# Mutating a minibinder against the repressor YtrA

The target is the HTH-type transcriptional repressor YtrA from Faecalibacterium.

Target sequence: MGERFDMSRPIYAQIVERLKAKILAGVYPPSGHLDSVRDMAAAAGVNPNTMQRALAQLEAEGLVYTERTTGRFVTEDTALLEQLRDETARAMTAEYLEKMRGIGYGPAEAAKLMTGWETKESDSNE

Starting binder sequence: SSEREELLRELIEVARRAFRRYREGKIDELSLAYNLAYVLARGGLSARELYRLAREEGISEREFRRVYRRARRRYAFYKRYLELQ

Predicted complex (target, then binder):
């Protein structure tokens, strides 16, 4: 029905992470209009107050802004969006390396697996 | 029918706003193309309707054709990307 959340962490923080991913994927493009708080909350299966808190966090970070009569929009600041992309990629890399270490892969081994994966994907895209 | 009309109204607003923000120099051509790809992905607006909206905001036919081509590439990439999810 709604999204599934890790109950060991605040739900609003997870929503922030997921909204950032949608912004980077272009589901909500730069200058793009966001759905209403109620619609977004219903789709995620969360209380509107929780969604409002997540959106307030994004606004505090400058990733979304409000126009008084027309609603919320994704930032038009391309440099900020590129910064978000870099930060997100670095965080995902760190998480990957941490999880791989947990099953016996050192950083070099984990990197070689990624490199082999990329070469295979590149060959298949011919 | 009321839900479909509401969706189309929202998509027109998104497109018109994107053309205006581009015309005002607030977003670049790539960002405009991404907004149009968003609109295309949800369906309901034709290229002719999008061009009419672009013209209303002062976008030339040549400019529109260039941006629309980029939007179509982004839409195709976006669609393929989602299928890999």
């Amino acid at each position: 029905m709604g999204e599934r959340f890790d109950m060991s962490r605040p739900i609003y923080a997870q929503i922030v992470e997921r909204l950032k991913a949608k912004i980077l994927a272009g589901v909500y493009p730069p200058s793009g209009h966001l759905d209403s708080v109620r619609d977004m909350a219903a789709a995620a299966g969360v209380n509107p107050n929780t969604m409002q808190r997540a959106l307030a966090q994004l606004e505090a970070e400058g990733l979304v802004y409000t126009e008084r009569t027309t609603g919320r929009f994704v930032t038009e600041d391309t440099a900020l969006l590129e910064q978000l992309r870099d930060e997100t990629a670095r965080a995902m890399t760190a998480e990957y390396l941490e999880k791989m270490r947990g099953i016996g892969y050192g950083p070099a081994e984990a990197a070689k697996l990624m490199t082999g994966w990329e070469t295979k994907e590149s060959d298949s895209n011919e | 029918s009321s839900e479909r009309e509401e969706l189309l109204r929202e998509l027109i607003e998104v497109a018109r706003r994107a053309f205006r923000r581009y015309r005002e120099g607030k977003i670049d051509e790539l960002s405009l193309a991404y907004n149009l790809a968003y609109v295309l992905a949800r369906g309901g607006l034709s290229a002719r309707e999008l061009y009419r909206l672009a013209r209303e905001e002062g976008i030339s036919e040549r400019e529109f054709r260039r941006v629309y081509r980029r939007a179509r590439r982004r839409y195709a990439f976006y669609k393929r990307y989602l299928e890999l999810q």

All structures and binding effects here are computed estimates that await experimental testing.

## Round 1: I27M and R74I

The binder's loop residue I27 becomes methionine, and R74 in helix 4 becomes isoleucine. The starting binder cannot be placed reliably on the target, so neither has known contacts. The double variant is predicted to lose affinity. Its placement is also uncertain, leaving the loss unexplained, and the starting sequence remains the working design.

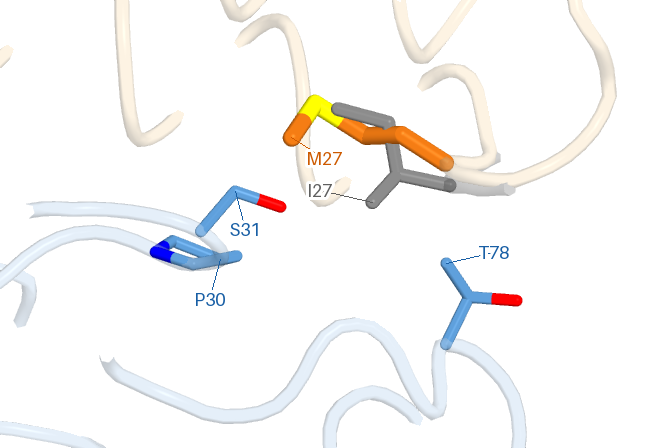
I27M near target P30, S31 and T78, with the old binder overlaid on the new pose, the old side chain gray, the new one orange and target residues blue. Here and below, any dashes link polar atoms that lie close in one sampled model; the text goes by what most predictions agree on, which may be fewer bonds.

## Round 2: R17I and R74L

Two binder arginines with unknown partners, in helices 1 and 4, become hydrophobic. When introduced together, R17I and R74L impair predicted binding. No dependable complex emerges to show which is responsible, and both are dropped.

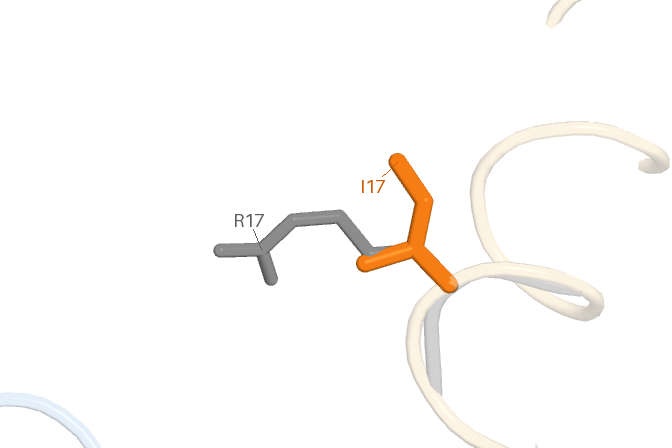
R17I, with the old binder overlaid on the new pose and no target residue close enough to draw.

## Round 3: Q85L

Leucine replaces the binder's C-terminal glutamine, whose contacts are likewise unknown. The Q85L variant will presumably bind about as well as the working design. The binding mode stays unresolved, and glutamine is retained.

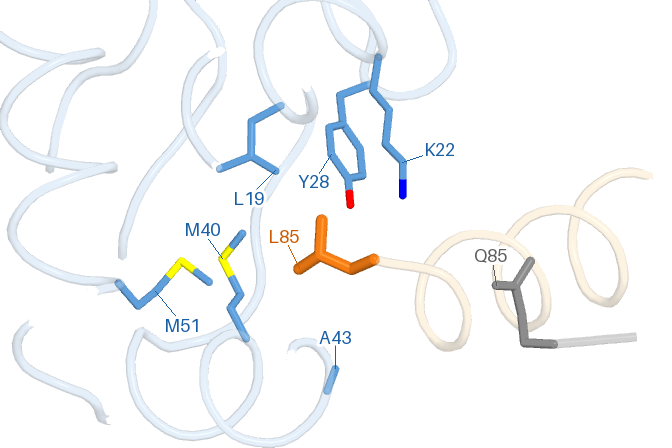
Q85L near target L19, K22, Y28, M40, A43 and M51, with the old binder overlaid on the new pose.

## Round 4: R17Y

Binder R17, still without an assigned partner, changes alone to tyrosine. The R17Y variant loses computed affinity and is discarded. It has no trustworthy contacts to interpret, although the result suggests that arginine's charge or reach is useful here.

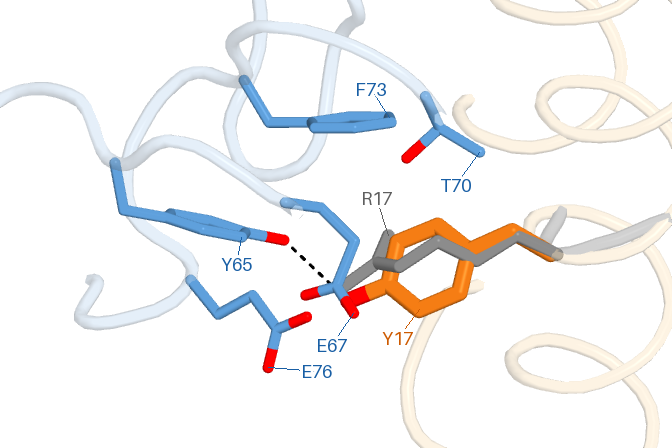
R17Y near target Y65, E67, T70, F73 and E76, with the old binder overlaid on the new pose.

## Round 5: V14R

In binder helix 1, a short hydrophobic valine with no established contacts gives way to arginine. V14R is predicted to improve binding to the target and joins the working design.

The complex now has a well-defined arrangement, in which R14 lies against target H33 and hydrogen-bonds to its backbone. Arginine's long stem and hydrogen-bonding tip probably give helix 1 an anchor that valine cannot supply.

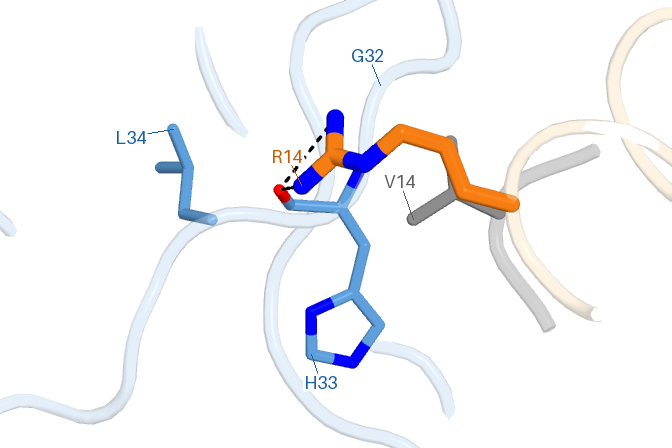
V14R beside target G32, H33 and L34.

## Round 6: Y81H

Binder Y81, in helix 4, makes no consistent contact with the target and is changed to histidine. The variant is expected to bind on par with the working design. Histidine finds no lasting partner either, which may explain the indifference, and Y81 stays.

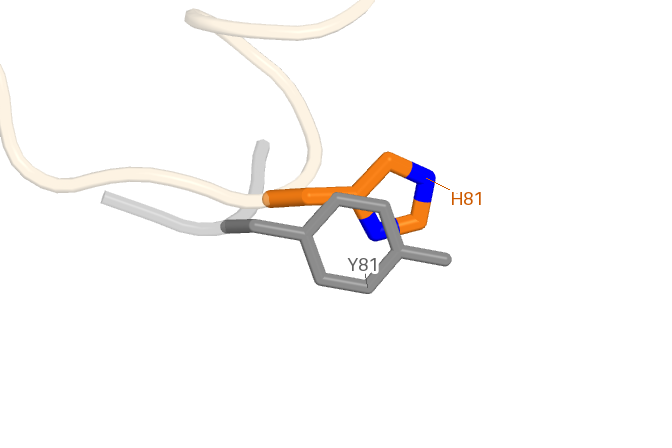
Y81H, with no target residue near enough to draw.

## Round 7: N35I and R74S

Binder N35, in helix 2, rests on target P29 and hydrogen-bonds to the backbone of P30, while binder R74 bonds to the backbone of target A25. The N35I and R74S variant suffers a large loss of predicted affinity and is rejected. It no longer settles into a reliable position. Isoleucine's side chain cannot hydrogen-bond and serine lacks arginine's reach, so either mutation could be responsible.

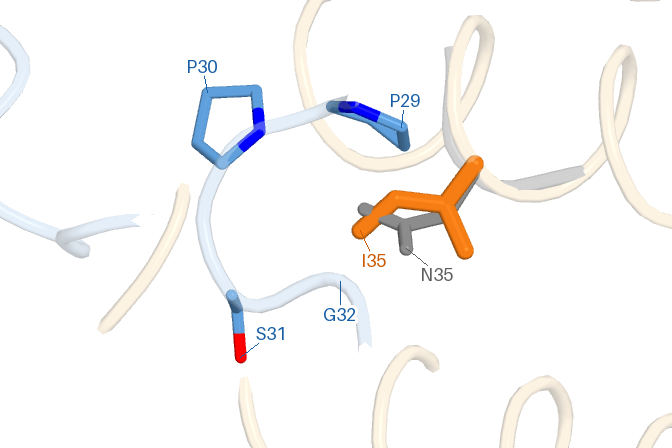
N35I near target P29, P30, S31 and G32, with the variant overlaid on the earlier pose.

## Round 8: Y78L

Binder Y78, in helix 4, touches target V27 and hydrogen-bonds to its backbone. Introducing Y78L impairs modelled binding, so tyrosine is kept. Leucine still touches V27 but forms no hydrogen bond, suggesting that hydrophobic contact does only part of tyrosine's job.

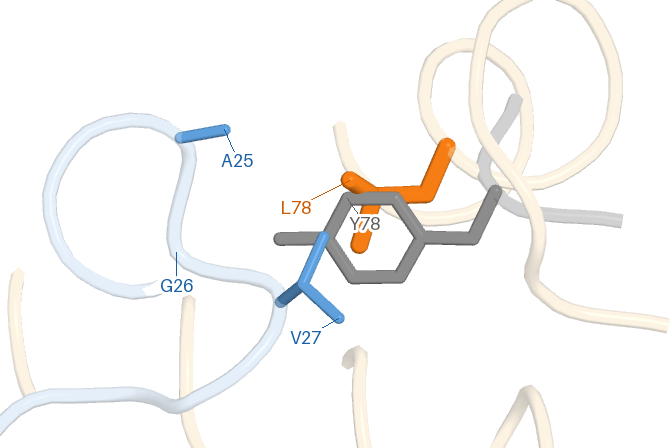
Y78L beside target A25, G26 and V27.

## Round 9: R17K and L82F

Binder R17 hydrogen-bonds to target S31 and Y65, forms a salt bridge with E67 and leans on F73. Binder L82, in helix 4, only grazes target V27. With R17K and L82F, binding is expected to be far weaker than in the working design, and neither is kept.

The variant's placement becomes uncertain. Lysine preserves the charge but probably cannot bridge the same partners as arginine's branched guanidinium group, although the bulkier F82 may also contribute.

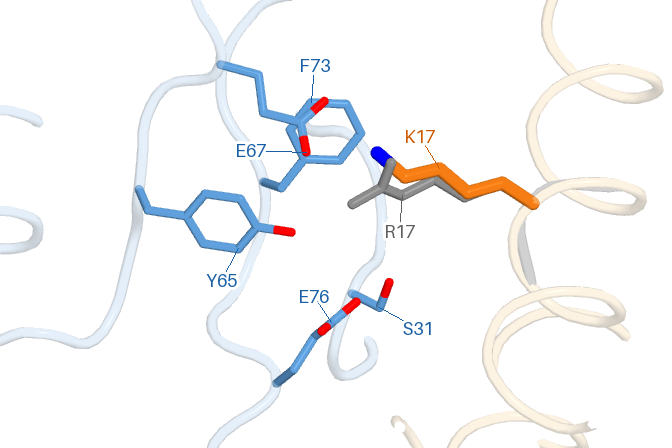
R17K near target S31, Y65, E67, F73 and E76, with the variant overlaid on the earlier pose.

## Round 10: R14Q and R21P

In binder helix 1, R14 holds target H33 and R21 forms a salt bridge with target E76. Changing them to glutamine and proline sharply lowers predicted affinity, so both arginines stay. The variant has no clear binding mode. Both positive charges are gone and proline may distort the helix, but these effects cannot be separated.

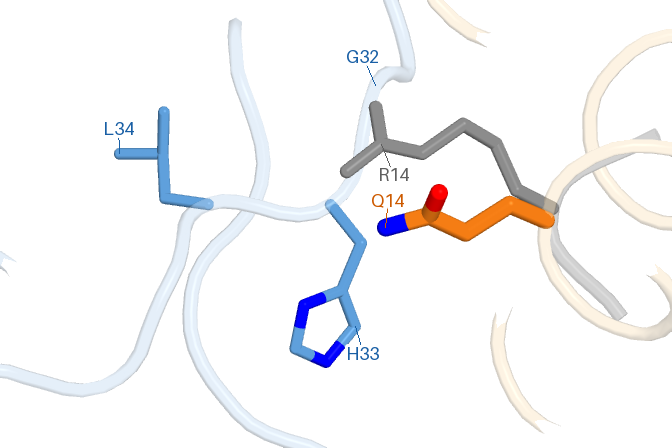
R14Q near target G32, H33 and L34, with the variant overlaid on the earlier pose.

## Round 11: N35Y

Binder N35, which meets target P29 and the P30 backbone, now changes alone to tyrosine. N35Y severely impairs computed binding and is dropped. The complex loses its defined arrangement, plausibly because a large ring cannot reproduce the close fit and hydrogen bond of the small amide.

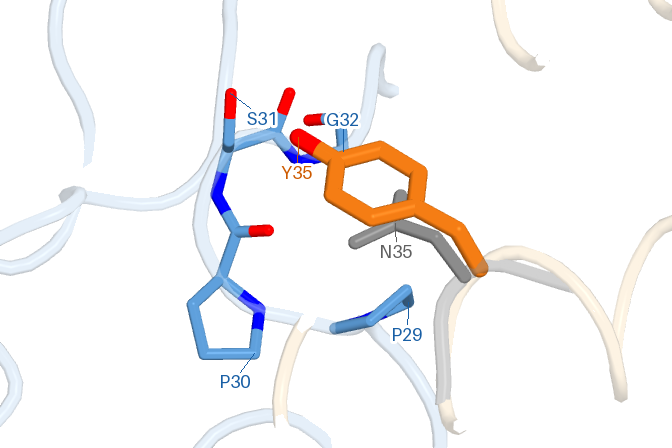
N35Y near target P29, P30, S31 and G32, with the variant overlaid on the earlier pose.

## Round 12: E13F

Phenylalanine replaces binder E13, a helix 1 glutamate with no persistent target contact. The E13F variant is expected to bind more strongly than the working design and takes its place.

The ring nestles against target H33, T70 and F73, a partly aromatic patch that probably suits it better than a carboxylate. Nearby, binder E10 gains a hydrogen bond to target H33, and binder R14 gains a salt bridge with target D35. Some of the benefit may therefore come from better seating of the helix.

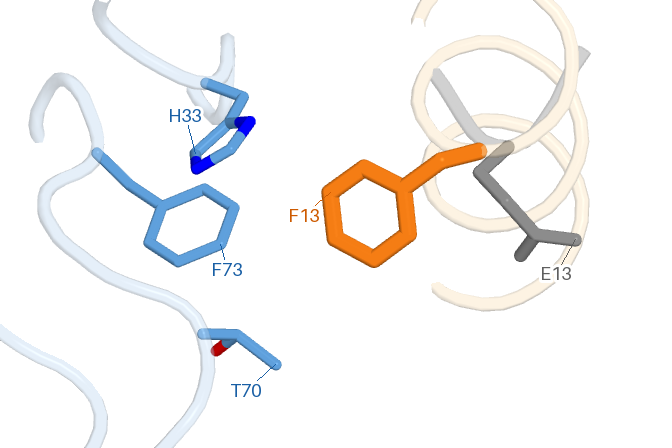
E13F beside target H33, T70 and F73.

## Round 13: R17K and L84V

Binder R17 still engages target S31, Y65, E67 and F73, whereas binder L84, in helix 4, has no regular partner. The R17K and L84V variant is predicted to lose much of its affinity and is rejected. Again the binder cannot be positioned with confidence. R17K is never tested alone, but its presence in two large losses with different companions makes it the likely cause.

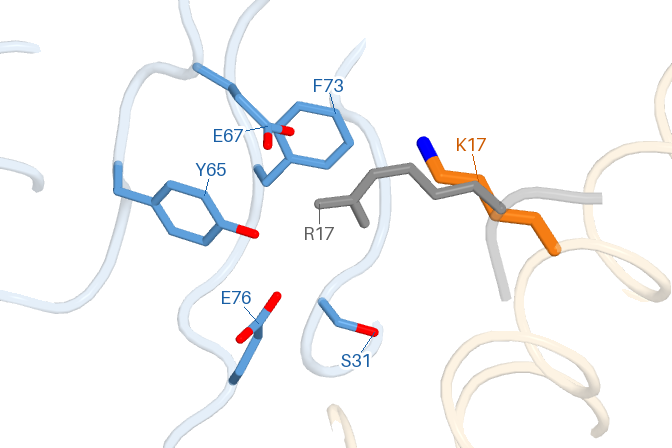
R17K near target S31, Y65, E67, F73 and E76.

## Round 14: N35S

Serine, small and polar, replaces binder N35 next to target P29 and P30. In this binder, N35S greatly weakens predicted binding, and asparagine stays. No reliable complex remains. Since a smaller side chain fares badly too, crowding alone is an unlikely explanation for this position's sensitivity. Asparagine seems to have the length and geometry needed to bond with the P30 backbone.

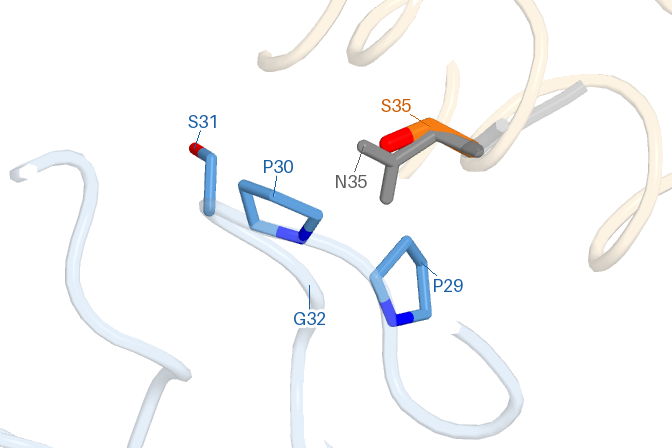
N35S near target P29, P30, S31 and G32.

## Round 15: Y34M and Y81H

Binder Y34, in helix 2, lies against target G26, and binder Y81 by now touches target V27. The variant carrying Y34M and Y81H is expected to bind more tightly than the working design, and both mutations are carried forward.

M34 reaches target P29 and P30 as well as G26, while H81 keeps the V27 contact. The gain comes even though binder R74 and Y78 lose their hydrogen bonds to the backbones of target A25 and V27. Flexible methionine may follow the proline surfaces better than a rigid ring. Y81H is neutral alone in round 6, but that position is then out of contact, so a contribution here cannot be excluded.

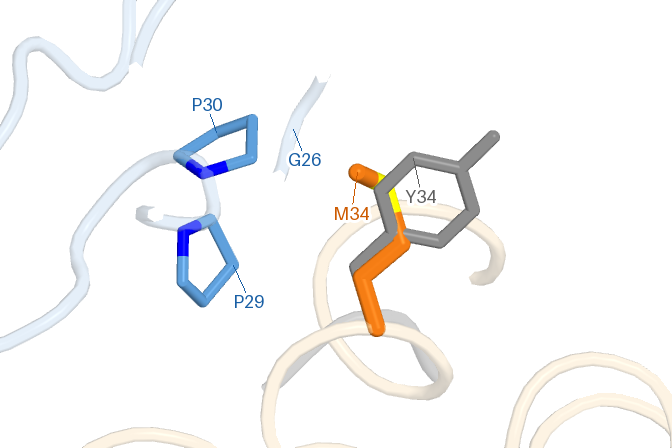
Y34M beside target G26, P29 and P30.

## Round 16: S31E

The binder's own S31, in helix 2, sits against target P30 and is changed to glutamate. The S31E variant shows a steep fall in computed affinity and is discarded. Glutamate still touches P30 and also reaches target T78, so the contacts alone do not explain the loss. A larger, charged side chain may be costly to accommodate without a compensating partner.

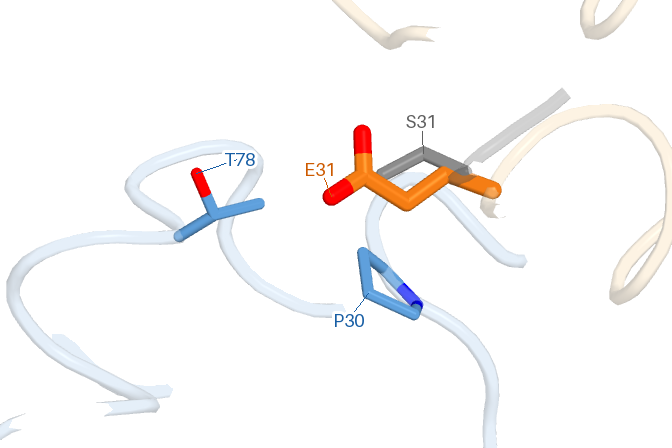
Binder S31E beside target P30 and T78.

## Round 17: R14A

Binder R14, which holds target H33 and pairs with D35, is shortened to alanine. Introducing R14A impairs predicted binding, so arginine is retained.

Alanine makes no sustained contact. Binder R42 picks up a salt bridge with target D35, but binder E10 loses its bond to H33 and sits near the like charge of D35. Binder F77 and H81 also leave target V27, suggesting that R14 helps orient the whole binder.

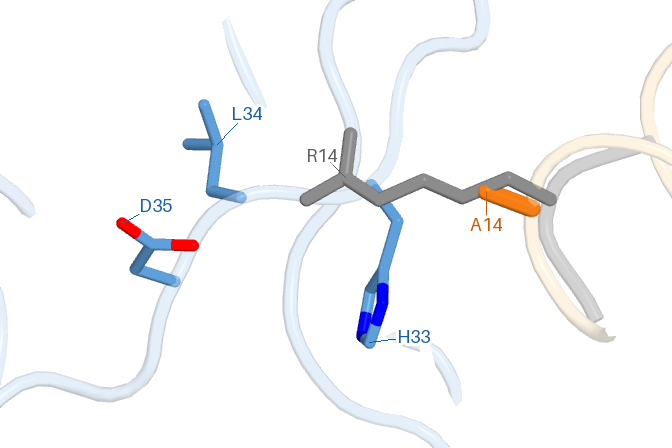
R14A beside target H33, L34 and D35.

## The final design and what the target favors

The best design is the one from round 15, which carries E13F, V14R, Y34M and Y81H. It has a confidently modelled interface and is predicted to bind far better than the starting binder.

Final binder sequence: SSEREELLRELIFRARRAFRRYREGKIDELSLAMNLAYVLARGGLSARELYRLAREEGISEREFRRVYRRARRRYAFYKRHLELQ

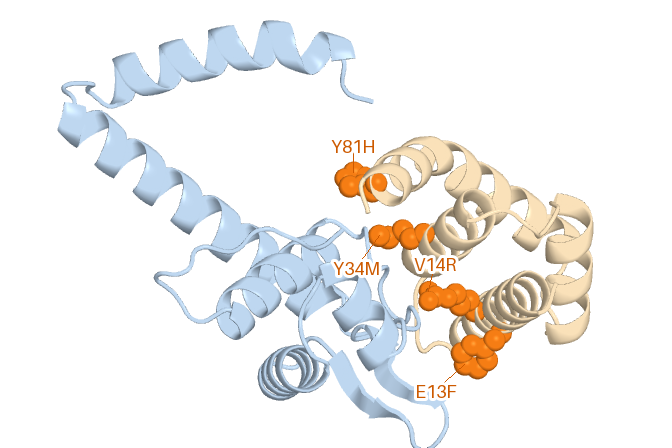
The final complex, with the target pale blue, the binder pale orange and side chains that differ from the start shown as orange spheres.

On binder helix 1, the predictions favor an aromatic ring at position 13 against target H33, T70 and F73, arginine at 14 for H33 and D35, and arginine at 17 for S31, Y65, E67 and F73. Binder E10 and R21 flank this group with polar links to target H33 and E76, and binder I27 in the following loop meets target S31 and E76.

Binder helix 2 covers target P29 and P30. The favored combination is a small serine at 31, a flexible hydrophobic methionine at 34 and specifically asparagine at 35, supported by Y38. On binder helix 4, the rings of F77, Y78 and H81 gather around target V27. Position 78 appears to prefer a ring that can also hydrogen-bond to the target backbone, at G26 in the final design.

The predictions argue against replacing binder N35, shortening R14, or placing glutamate at 31 or leucine at 78. They also disfavor tyrosine at 17 and, on the weaker evidence of paired mutations, lysine at 17 and proline at 21.